# Fitting a helical minibinder to the acetylase RimI

This site asks a binder to cover greasy side chains without stranding the polar groups among them. Aromatic and aliphatic residues lie beside asparagines, aspartates and a lysine, which need hydrogen-bonding partners once water is displaced. The target is the ribosomal protein S18 acetylase RimI from Solitalea, and the binder has 87 residues. All structures and outcomes here are model predictions, and none comes from an experiment.

Target sequence: MLTYKKASLNDIPIIMDLAERSWKVTYKDIISAEQIEYMFNNSYSYDPLKNQMAEQGHTFLIAYEEENPVGFASFSLIGKTTFKLHKLYVVPETQGKGIGRYLVEAVIREVKRLGASILELNVNRYNAKAKAFYDRIGFEVYKEVDIPLGDFFLNDYILRKKL

Starting binder: EEEIFTMKDVFRFMKRIKNKDLTKEEIRELVIEFFKRLKRGIGFRPKNGNFMDKVLKIKDVEELRKYVQEFADRLLNYLDSHQVALD

This is the structural model for those sequences.
């Protein structure tokens, strides 16, 4: 049975553990433990997560299978009534169980309670698999954007679901 | 058909480019290969001119390493923000 809760600062260790497990499994034979630790400390250590929650206004939801944390998602207000989905993580051993969809639907429920008219997110235009996942949940292409990255642009869709 | 470009590709590249036994030419070839792979996988384009002109103008090998490592770090952050959980 799947449940979810809104994370507090006391739940940061759970989010850190979920991210670490995802990274260690996904990149096991490719990246060294030192590299994982380096990348983790930039994004998924206590201070970066605290900054996201406390300073940037990001809300985290943690999904549980029974009493086991299995994934998380984060979102924030970005306009008058527009929210943005920022992160979506599911531990690799539980993929194929609909946890990703469960988390996105939990985000939709939460932002609706907060008065949202739109939930949006970015997906790379060449990632057909990711786009198909969000299409099945009812997101549609809102527009195409170029994302600056150093001396280059990357190509995204902004997807939106009207609530 | 088209291979999916992921953070794995970036980590593999970063590991290879750190090998200090590589010649200047080998490093440049790795960089060219990486950017070609990136182009096919996620469709980037340069802000100005031809992207390889920008990268290949860097004549000092350690400066080239630094440039591509900094780009790779930013690319990892982008890819991390585009994760998707499959059902």
């Amino acid at each position: 049975m799947l449940t979810y809760k809104k994370a507090s600062l006391n739940d940061i260790p759970i989010i850190m553990d979920l991210a670490e497990r995802s990274w260690k499994v996904t990149y096991k034979d490719i990246i060294s433990a030192e590299q994982i630790e380096y990348m983790f400390n930039n994004s998924y250590s206590y201070d970066p997560l605290k900054n996201q929650m406390a300073e940037q206004g990001h809300t985290f939801l943690i999904a549980y299978e029974e009493e086991n944390p299995v994934g998380f998602a984060s979102f924030s207000l970005i306009g008058k009534t527009t929210f943005k989905l920022h992160k979506l993580y599911v531990v690799p051993e539980t993929q194929g169980k609909g946890i990703g969809r469960y988390l996105v639907e939990a985000v939709i429920r939460e932002v609706k309670r907060l008065g949202a008219s739109i939930l949006e997110l970015n997906v790379n235009r060449y990632n057909a698999k990711a786009k198909a996942f969000y299409d099945r949940i009812g997101f549609e292409v809102y527009k195409e954007v170029d994302i600056p990255l150093g001396d280059f642009f990357l190509n995204d869709y902004i997807l939106r679901k009207k609530l | 058909e088209e291979e999916i470009f992921t953070m794995k590709d970036v980590f593999r590249f970063m590991k290879r480019i750190k090998n200090k036994d590589l010649t200047k030419e080998e490093i440049r070839e790795l960089v060219i290969e990486f950017f070609k792979r990136l182009k096919r996988g996620i469709g980037f384009r340069p802000k100005n001119g031809n992207f390889m002109d920008k990268v290949l103008k860097i004549k000092d090998v350690e400066e080239l390493r630094k440039y591509v490592q900094e780009f790779a770090d930013r690319l990892l952050n982008y890819l991390d923000s585009h994760q998707v959980a499959l059902d």

At the start, the binder's first helix rests on target Trp23, Tyr27 and Ile30. Its second and fourth helices and a middle loop gather around the target strands from Asp146 to Asp156, while its tail runs toward target Tyr134. Each step makes one or more substitutions in the binder and is compared with the incumbent, the best design so far.

## The fourth helix and the middle loop

Step 1 is Y78F. Binder Tyr78 hydrogen-bonds to target Asn124 and Asp156 and packs against Ile147, Leu154 and Asp156. The variant is expected to be a much weaker binder, and the starting design stays. No reliable bound arrangement emerges. Since only the hydroxyl is removed, its hydrogen bonds probably anchor the ring at this partly polar spot.

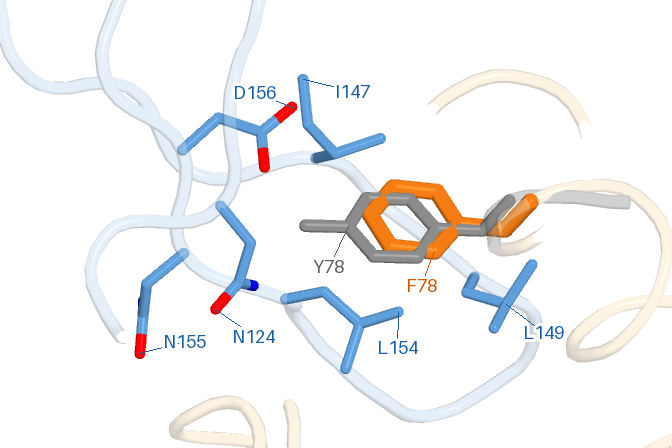
Y78F near target Asn124, Leu154 and Asp156, with the old side chain gray, the new one orange and target residues blue. Dashes in these pictures mark polar contacts in a single prediction; the text counts only contacts that most of the models share.

Step 2 combines I42Y, P46Q and L76I. Binder Ile42 touches target Asn124 and Leu154, with a backbone hydrogen bond to the former; Pro46 lies on target Phe152, and Leu76 on target Met39. The modelled interaction gets weaker, and the set is dropped. Gln46 and Ile76 keep their partners, but Tyr42 retains only the packing on Asn124, while binder Phe44 picks up Leu154. The losses at position 42 may matter, though they are not tested alone.

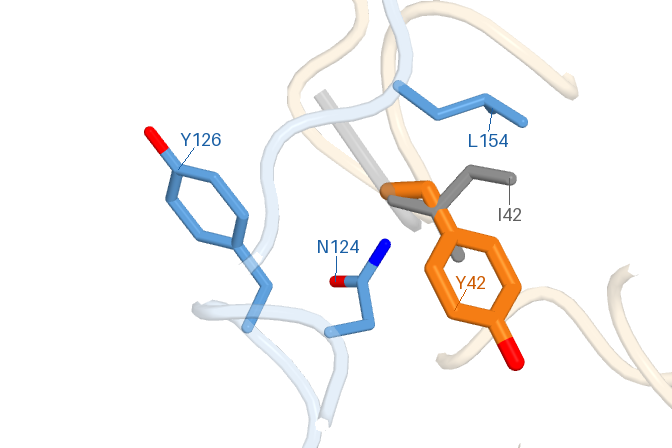
I42Y beside target Asn124, Tyr126 and Leu154.

Step 3 makes P46R, Y67R and D80A. Binder Pro46 rests on target Phe152, and Tyr67 hydrogen-bonds to target Asp151. Binder Asp80 pairs with target Lys87 in a salt bridge and hydrogen-bonds to target Tyr44 and Tyr89. This design is expected to be a weaker binder and is set aside. Its placement on the target is uncertain. Removing the Asp80 carboxylate is a plausible cause, but either arginine could contribute.

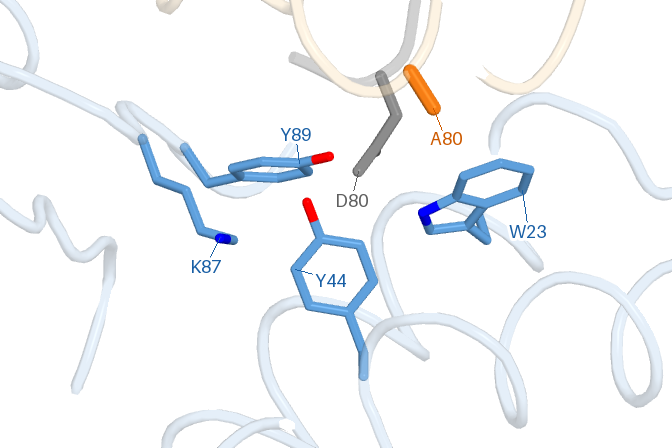
D80A with target Trp23, Tyr44, Lys87 and Tyr89.

Step 4 tries F44L in the middle loop, where binder Phe44 packs on target Phe152. The modelled interaction gets much stronger, and the variant becomes the incumbent. Leu44 touches both Phe152 and Leu154, and neighbouring binder Arg45 gains a hydrogen bond to target Asn155. A branched aliphatic side chain seems to fit these two hydrophobic residues better than a flat ring, perhaps letting the loop settle against the strand.

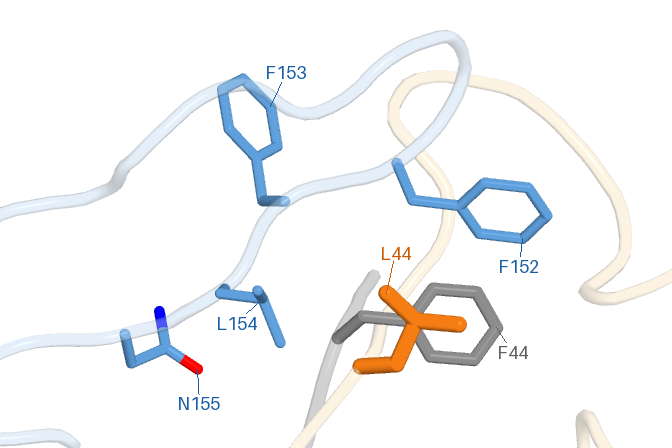
F44L against target Phe152, Phe153, Leu154 and Asn155.

## The tail and the helices behind it

Step 5, L86N, replaces a tail leucine that leans on target Lys129. The modelled interaction is essentially unchanged, so Leu86 stays. Asn86 only grazes target Gln95, Gly96 and Lys129, suggesting that the leucine's packing contributes little.

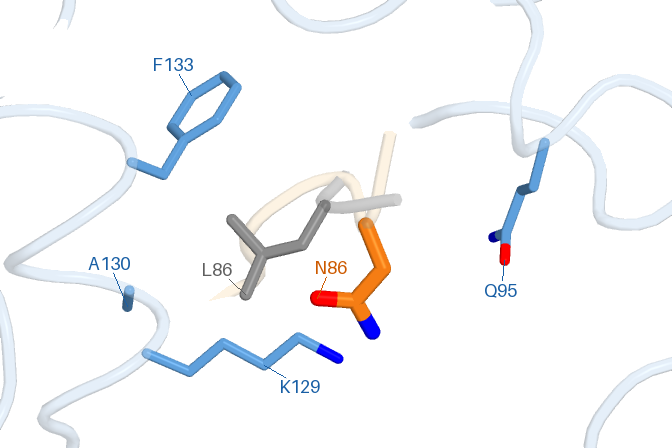
L86N near target Gln95, Lys129, Ala130 and Phe133.

In step 6, R74F alters a binder arginine lying against target Leu149. The variant is expected to bind about as well as the incumbent and is not kept. Phe74 touches the same leucine; the ring apparently offers no more than the arginine's hydrocarbon stem does.

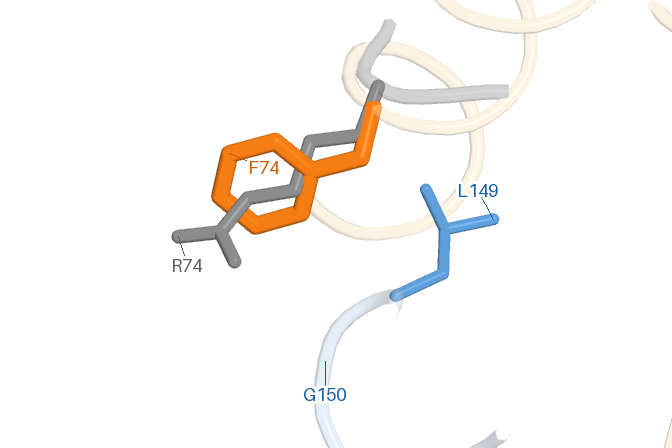
R74F beside target Leu149 and Gly150.

Step 7 is D87S, at the binder's terminal aspartate, which now touches target Gln95. Predicted binding holds level, and the incumbent remains. Ser87 brushes target Gln95, Arg101, Phe133 and nearby residues, while binder Val84 loses target Ala130. The tip of the tail seems to have no firm seat.

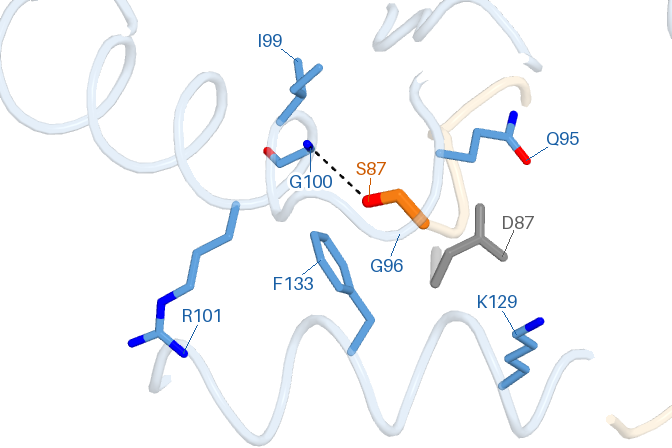
D87S among target Gln95, Gly96, Arg101 and Phe133.

Step 8 brings together F35D, Y78F and V84A. Binder Phe35 packs on target Phe152, Tyr78 bonds to target Asn124 and Asp156, and Val84 touches target Ala130, Phe133 and Tyr134. The modelled interaction gets far weaker, and all three are discarded. The complex has no dependable geometry. Given step 1, Y78F could be enough to cause this, so little can be concluded about the other two.

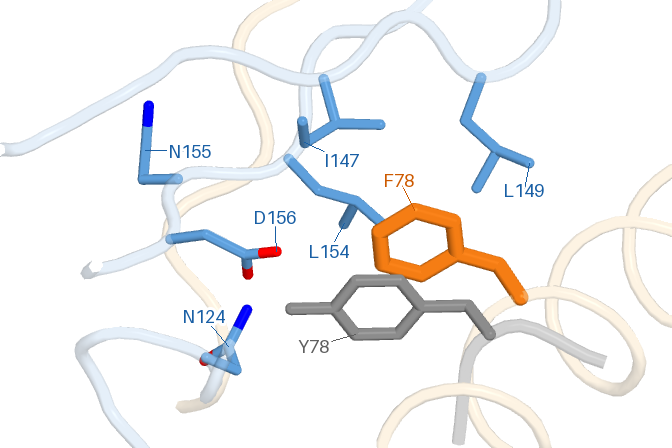
Y78F with target Asn124, Ile147, Leu154 and Asp156.

Step 9 makes Q83P, where binder Gln83 rests on target Tyr89. The result is expected to be a stronger binder and takes over as incumbent. Pro83 packs against target Leu85, Lys87, Leu121 and Tyr134, with a backbone hydrogen bond to Tyr134, and binder Asp80 adds a backbone hydrogen bond to target Lys87. Proline's rigid, nonpolar ring probably steers the tail into this largely hydrophobic patch. The gain comes despite binder Val84 leaving Tyr134 and binder Lys54 losing its salt bridge to target Asp151.

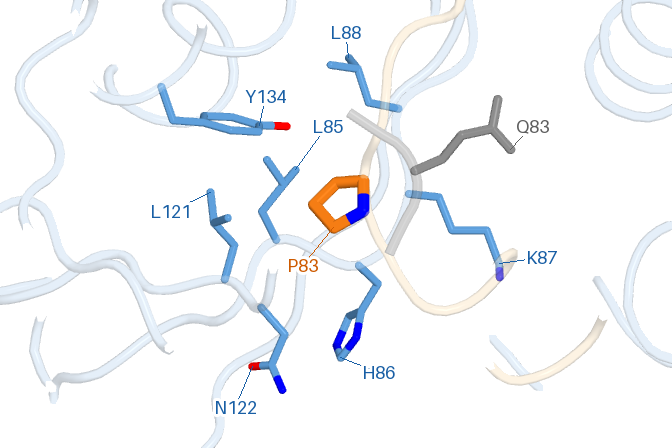
Q83P near target Leu85, Lys87, Leu121 and Tyr134, with the old binder laid onto the new pose.

Step 10 introduces F35Y, K39H and D80S. Binder Phe35 sits on target Phe152, Lys39 skims target Tyr126, and Asp80 engages target Met39, Tyr44, Lys87 and Tyr89. A much weaker binder is expected, so the incumbent stands. Tyr35 keeps Phe152, His39 finds no lasting partner, and Ser80 merely brushes Tyr44. Binder Pro83 and the first helix also shed contacts, though binder Leu86 gains target Phe133. Short, uncharged serine cannot replace the aspartate's network, which is the likeliest explanation, although the substitutions are not separated.

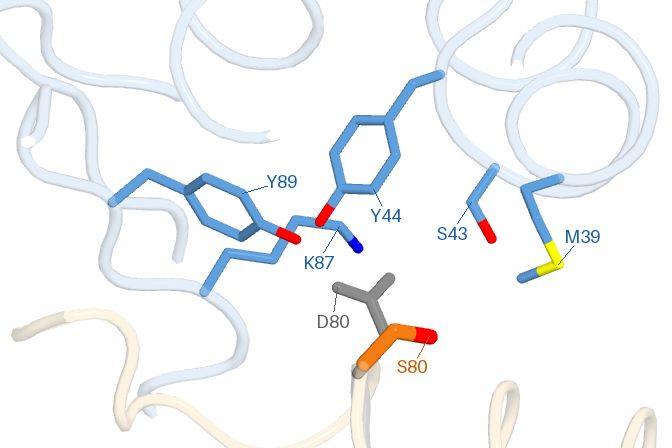
D80S facing target Met39, Tyr44, Lys87 and Tyr89.

## Around target Phe152 and Phe153

Step 11 is R45L. Binder Arg45 forms a salt bridge with target Asp146, packs on Phe153 and shares a backbone-to-backbone hydrogen bond with it. The modelled interaction neither strengthens nor weakens appreciably, and arginine stays. Leu45 gives up the salt bridge but preserves both contacts with Phe153, implying that the charge is dispensable.

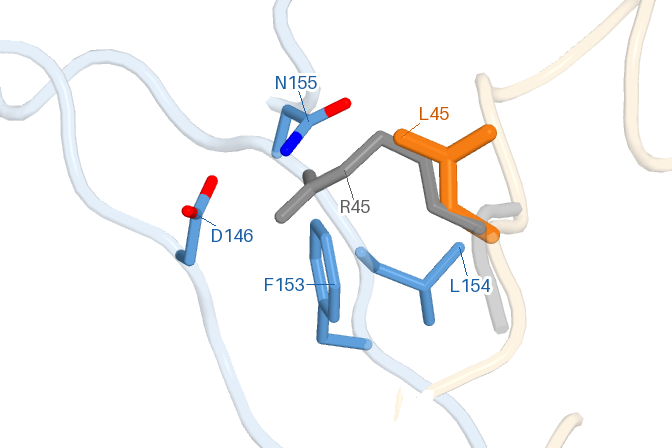
R45L alongside target Asp146, Phe153 and Asn155.

Step 12, F71Y, adds a hydroxyl to a binder ring that packs on target Leu149 and Phe152. The modelled interaction gets weaker, and Phe71 is retained. Tyr71 keeps both partners and even hydrogen-bonds to the backbone of Leu149, so the contacts do not explain the decline. Possibly the bond fails to repay the cost of taking the hydroxyl out of water.

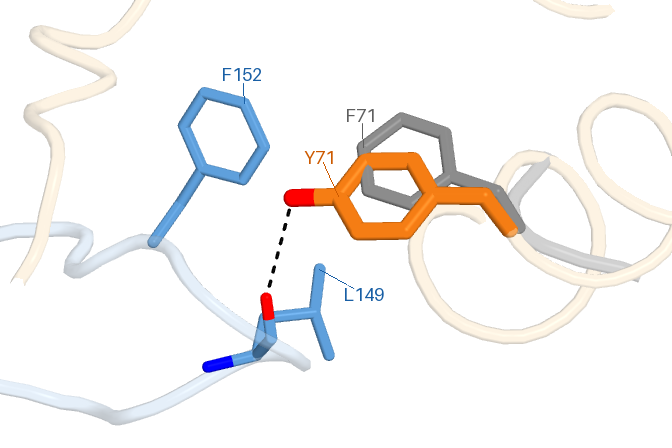
F71Y against target Leu149 and Phe152.

In step 13, L44V shortens the binder leucine that touches target Phe152 and Leu154. This variant is expected to be a far weaker binder and is dropped. Val44 still meets both residues, so a change of partners is not the explanation. Valine's shorter reach and branching next to the backbone may spoil the fit. With step 4, this suggests that shape matters here as well as hydrophobicity.

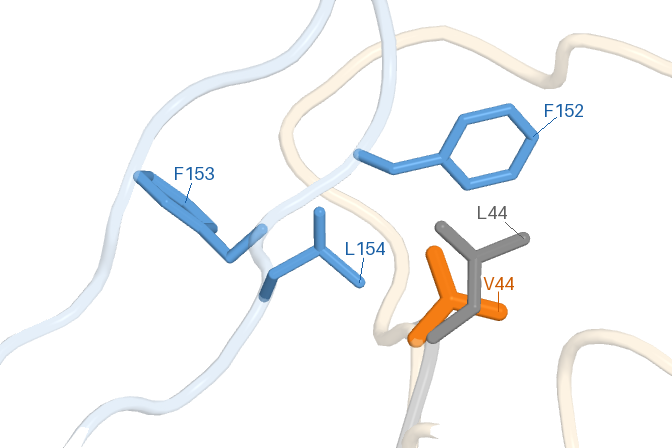
L44V beside target Phe152, Phe153 and Leu154.

Step 14 joins R12Q, R74M and V84I. Binder Arg12 lies on target Ile30, Arg74 now only grazes target Leu149, and Val84 touches target Ala130. The modelled interaction stays about the same, and none is adopted. Gln12 and Ile84 keep their partners, Met74 packs on Leu149 and Gly150, and binder Lys54 regains its salt bridge to target Asp151. These positions appear tolerant, unless opposing effects cancel.

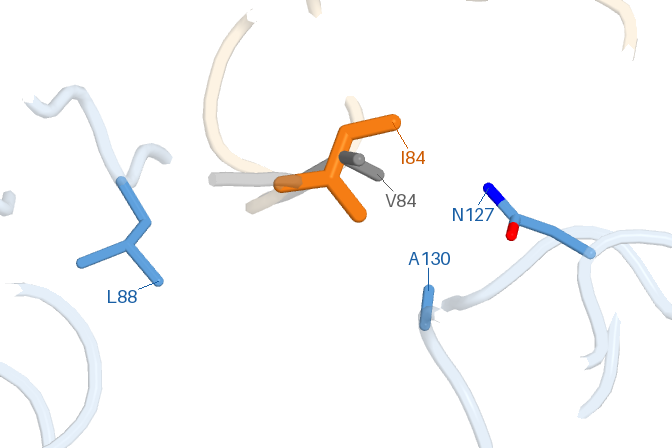
V84I near target Leu88, Asn127 and Ala130.

Step 15 makes R45G, removing the binder side chain that reaches target Asp146 and Phe153. The modelled interaction becomes much weaker, leaving the incumbent in place. Gly45 has only a backbone hydrogen bond to target Asn155, and the backbone pairing with Phe153 is gone. Binder Leu44 loses target Leu154 and the first helix loses contacts, while binder Leu38 and Asn48 move onto Phe152. Since leucine is tolerated here, the likely trouble is lost packing and a more flexible loop, rather than lost charge.

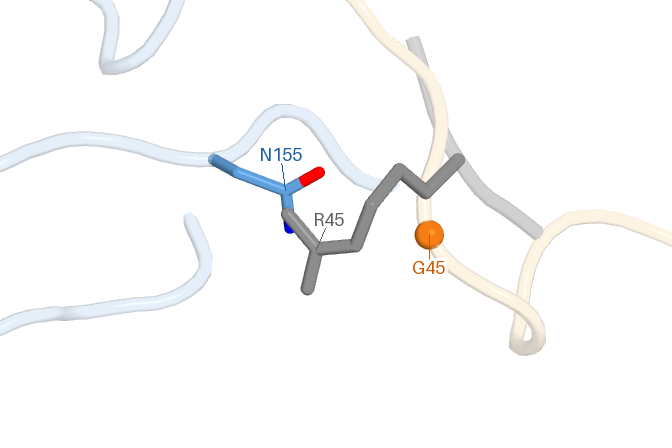
R45G by target Asn155, with the old binder laid onto the new pose.

Step 16 combines L44W, N77F and L86G. Binder Leu44 spans target Phe152 and Leu154, Asn77 lightly touches target Tyr38 and Asn42, and Leu86 makes a backbone hydrogen bond to target Gln95. The design is expected to be a much weaker binder and is not carried forward. Trp44 keeps Phe152 but loses Leu154, Phe77 packs on Asn42, and Gly86 hardly meets Gln95. A ring at position 44 again misses Leu154, making tryptophan a reasonable suspect, though the other substitutions may share the blame.

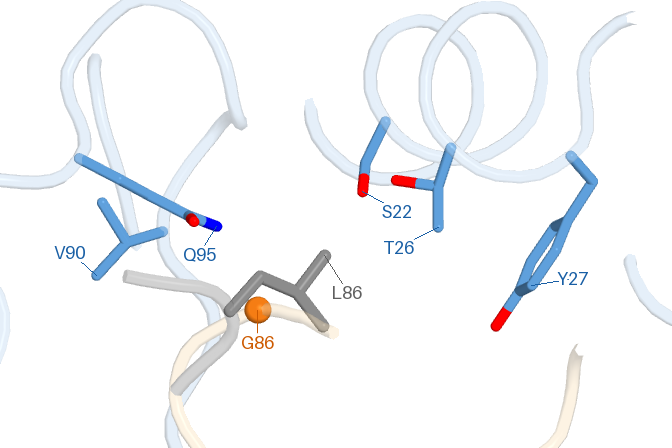
L86G with target Tyr27, Val90 and Gln95.

## The strand from target Asn122 to Asn124

Step 17 tries H82F. Binder His82 packs on target Asn122, Val123 and Asp156 and hydrogen-bonds to Asp156. Expected binding is about equal, so histidine remains. Phe82 adds packing on target Asn124 but cannot make the hydrogen bond, and binder Asp80 loses its backbone bond to target Lys87. The extra packing may offset these polar losses.

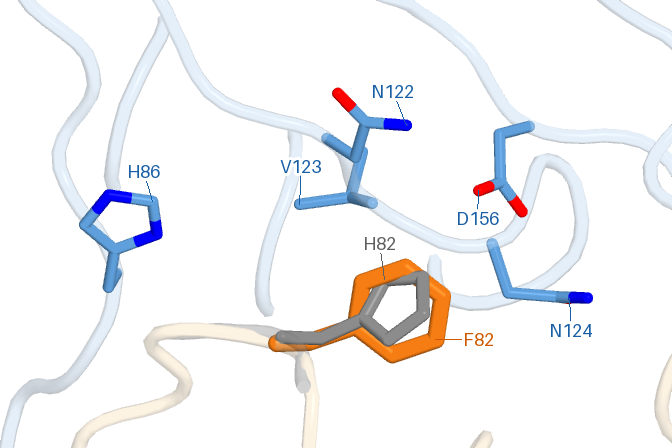
H82F against target Asn122, Val123, Asn124 and Asp156.

Step 18 makes F35I, H82Q and V84Q. Binder Phe35 lies on target Phe152, His82 sits over target Asn122 and Val123 while bonding to Asp156, and Val84 touches target Ala130. The modelled interaction gets stronger, and this design becomes the incumbent. Ile35 keeps Phe152, and Gln84 only skims target Leu88 and Tyr134. Gln82 preserves the Asp156 bond, packs along Asn122 to Asn124 and adds a hydrogen bond to the Asn124 backbone. Binder Phe71 loses target Leu149, and binder Ile4 loses target Asn127. Glutamine's flexible amide plausibly suits this polar strand, but no substitution can be credited alone.

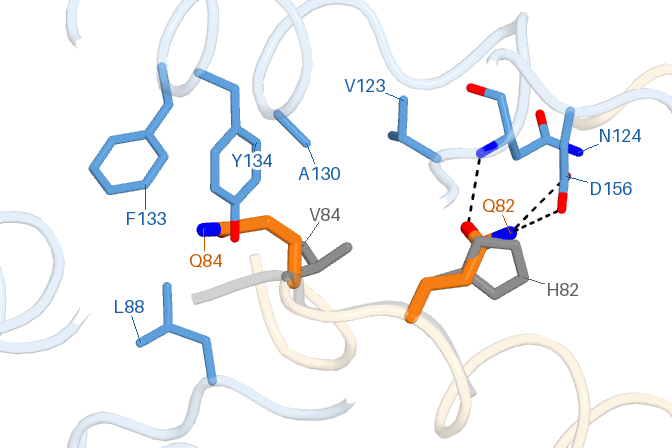
H82Q and V84Q near target Val123, Asn124, Tyr134 and Asp156.

## What this target wants from a binder

The design from step 18 is the best overall and is expected to be a much stronger binder than the start. It carries F35I, F44L, H82Q, Q83P and V84Q.

Final binder: EEEIFTMKDVFRFMKRIKNKDLTKEEIRELVIEFIKRLKRGIGLRPKNGNFMDKVLKIKDVEELRKYVQEFADRLLNYLDSQPQALD

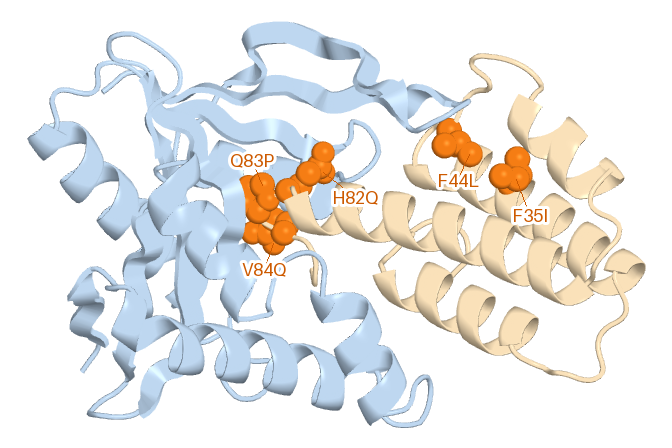
The whole final complex, target pale blue and binder pale orange, with side chains that differ from the start as orange spheres.

The predictions favor hydrophobic side chains of the proper shape around target Phe152 and Leu154: leucine at binder position 44, phenylalanine at 71, and either arginine or leucine at 45 to keep the loop paired with target Phe153. Proline is favored at 83, against target Leu85, Leu121 and Tyr134. Binder Met7 and Phe11 cover target Trp23 and Tyr27, but are never varied.

Among polar groups, the clearest predicted need is the hydroxyl of binder Tyr78, bonded to target Asn124 and Asp156. With less certainty, because they change only in combinations, the predictions favor aspartate at 80, facing target Tyr44, Lys87 and Tyr89, and glutamine at 82. Binder positions 74, 86 and 87 tolerate the single substitutions tried. The choices to avoid, on these predictions, are phenylalanine at 78, glycine at 45, tyrosine at 71, valine or an aromatic ring at 44, and probably a small uncharged residue at 80.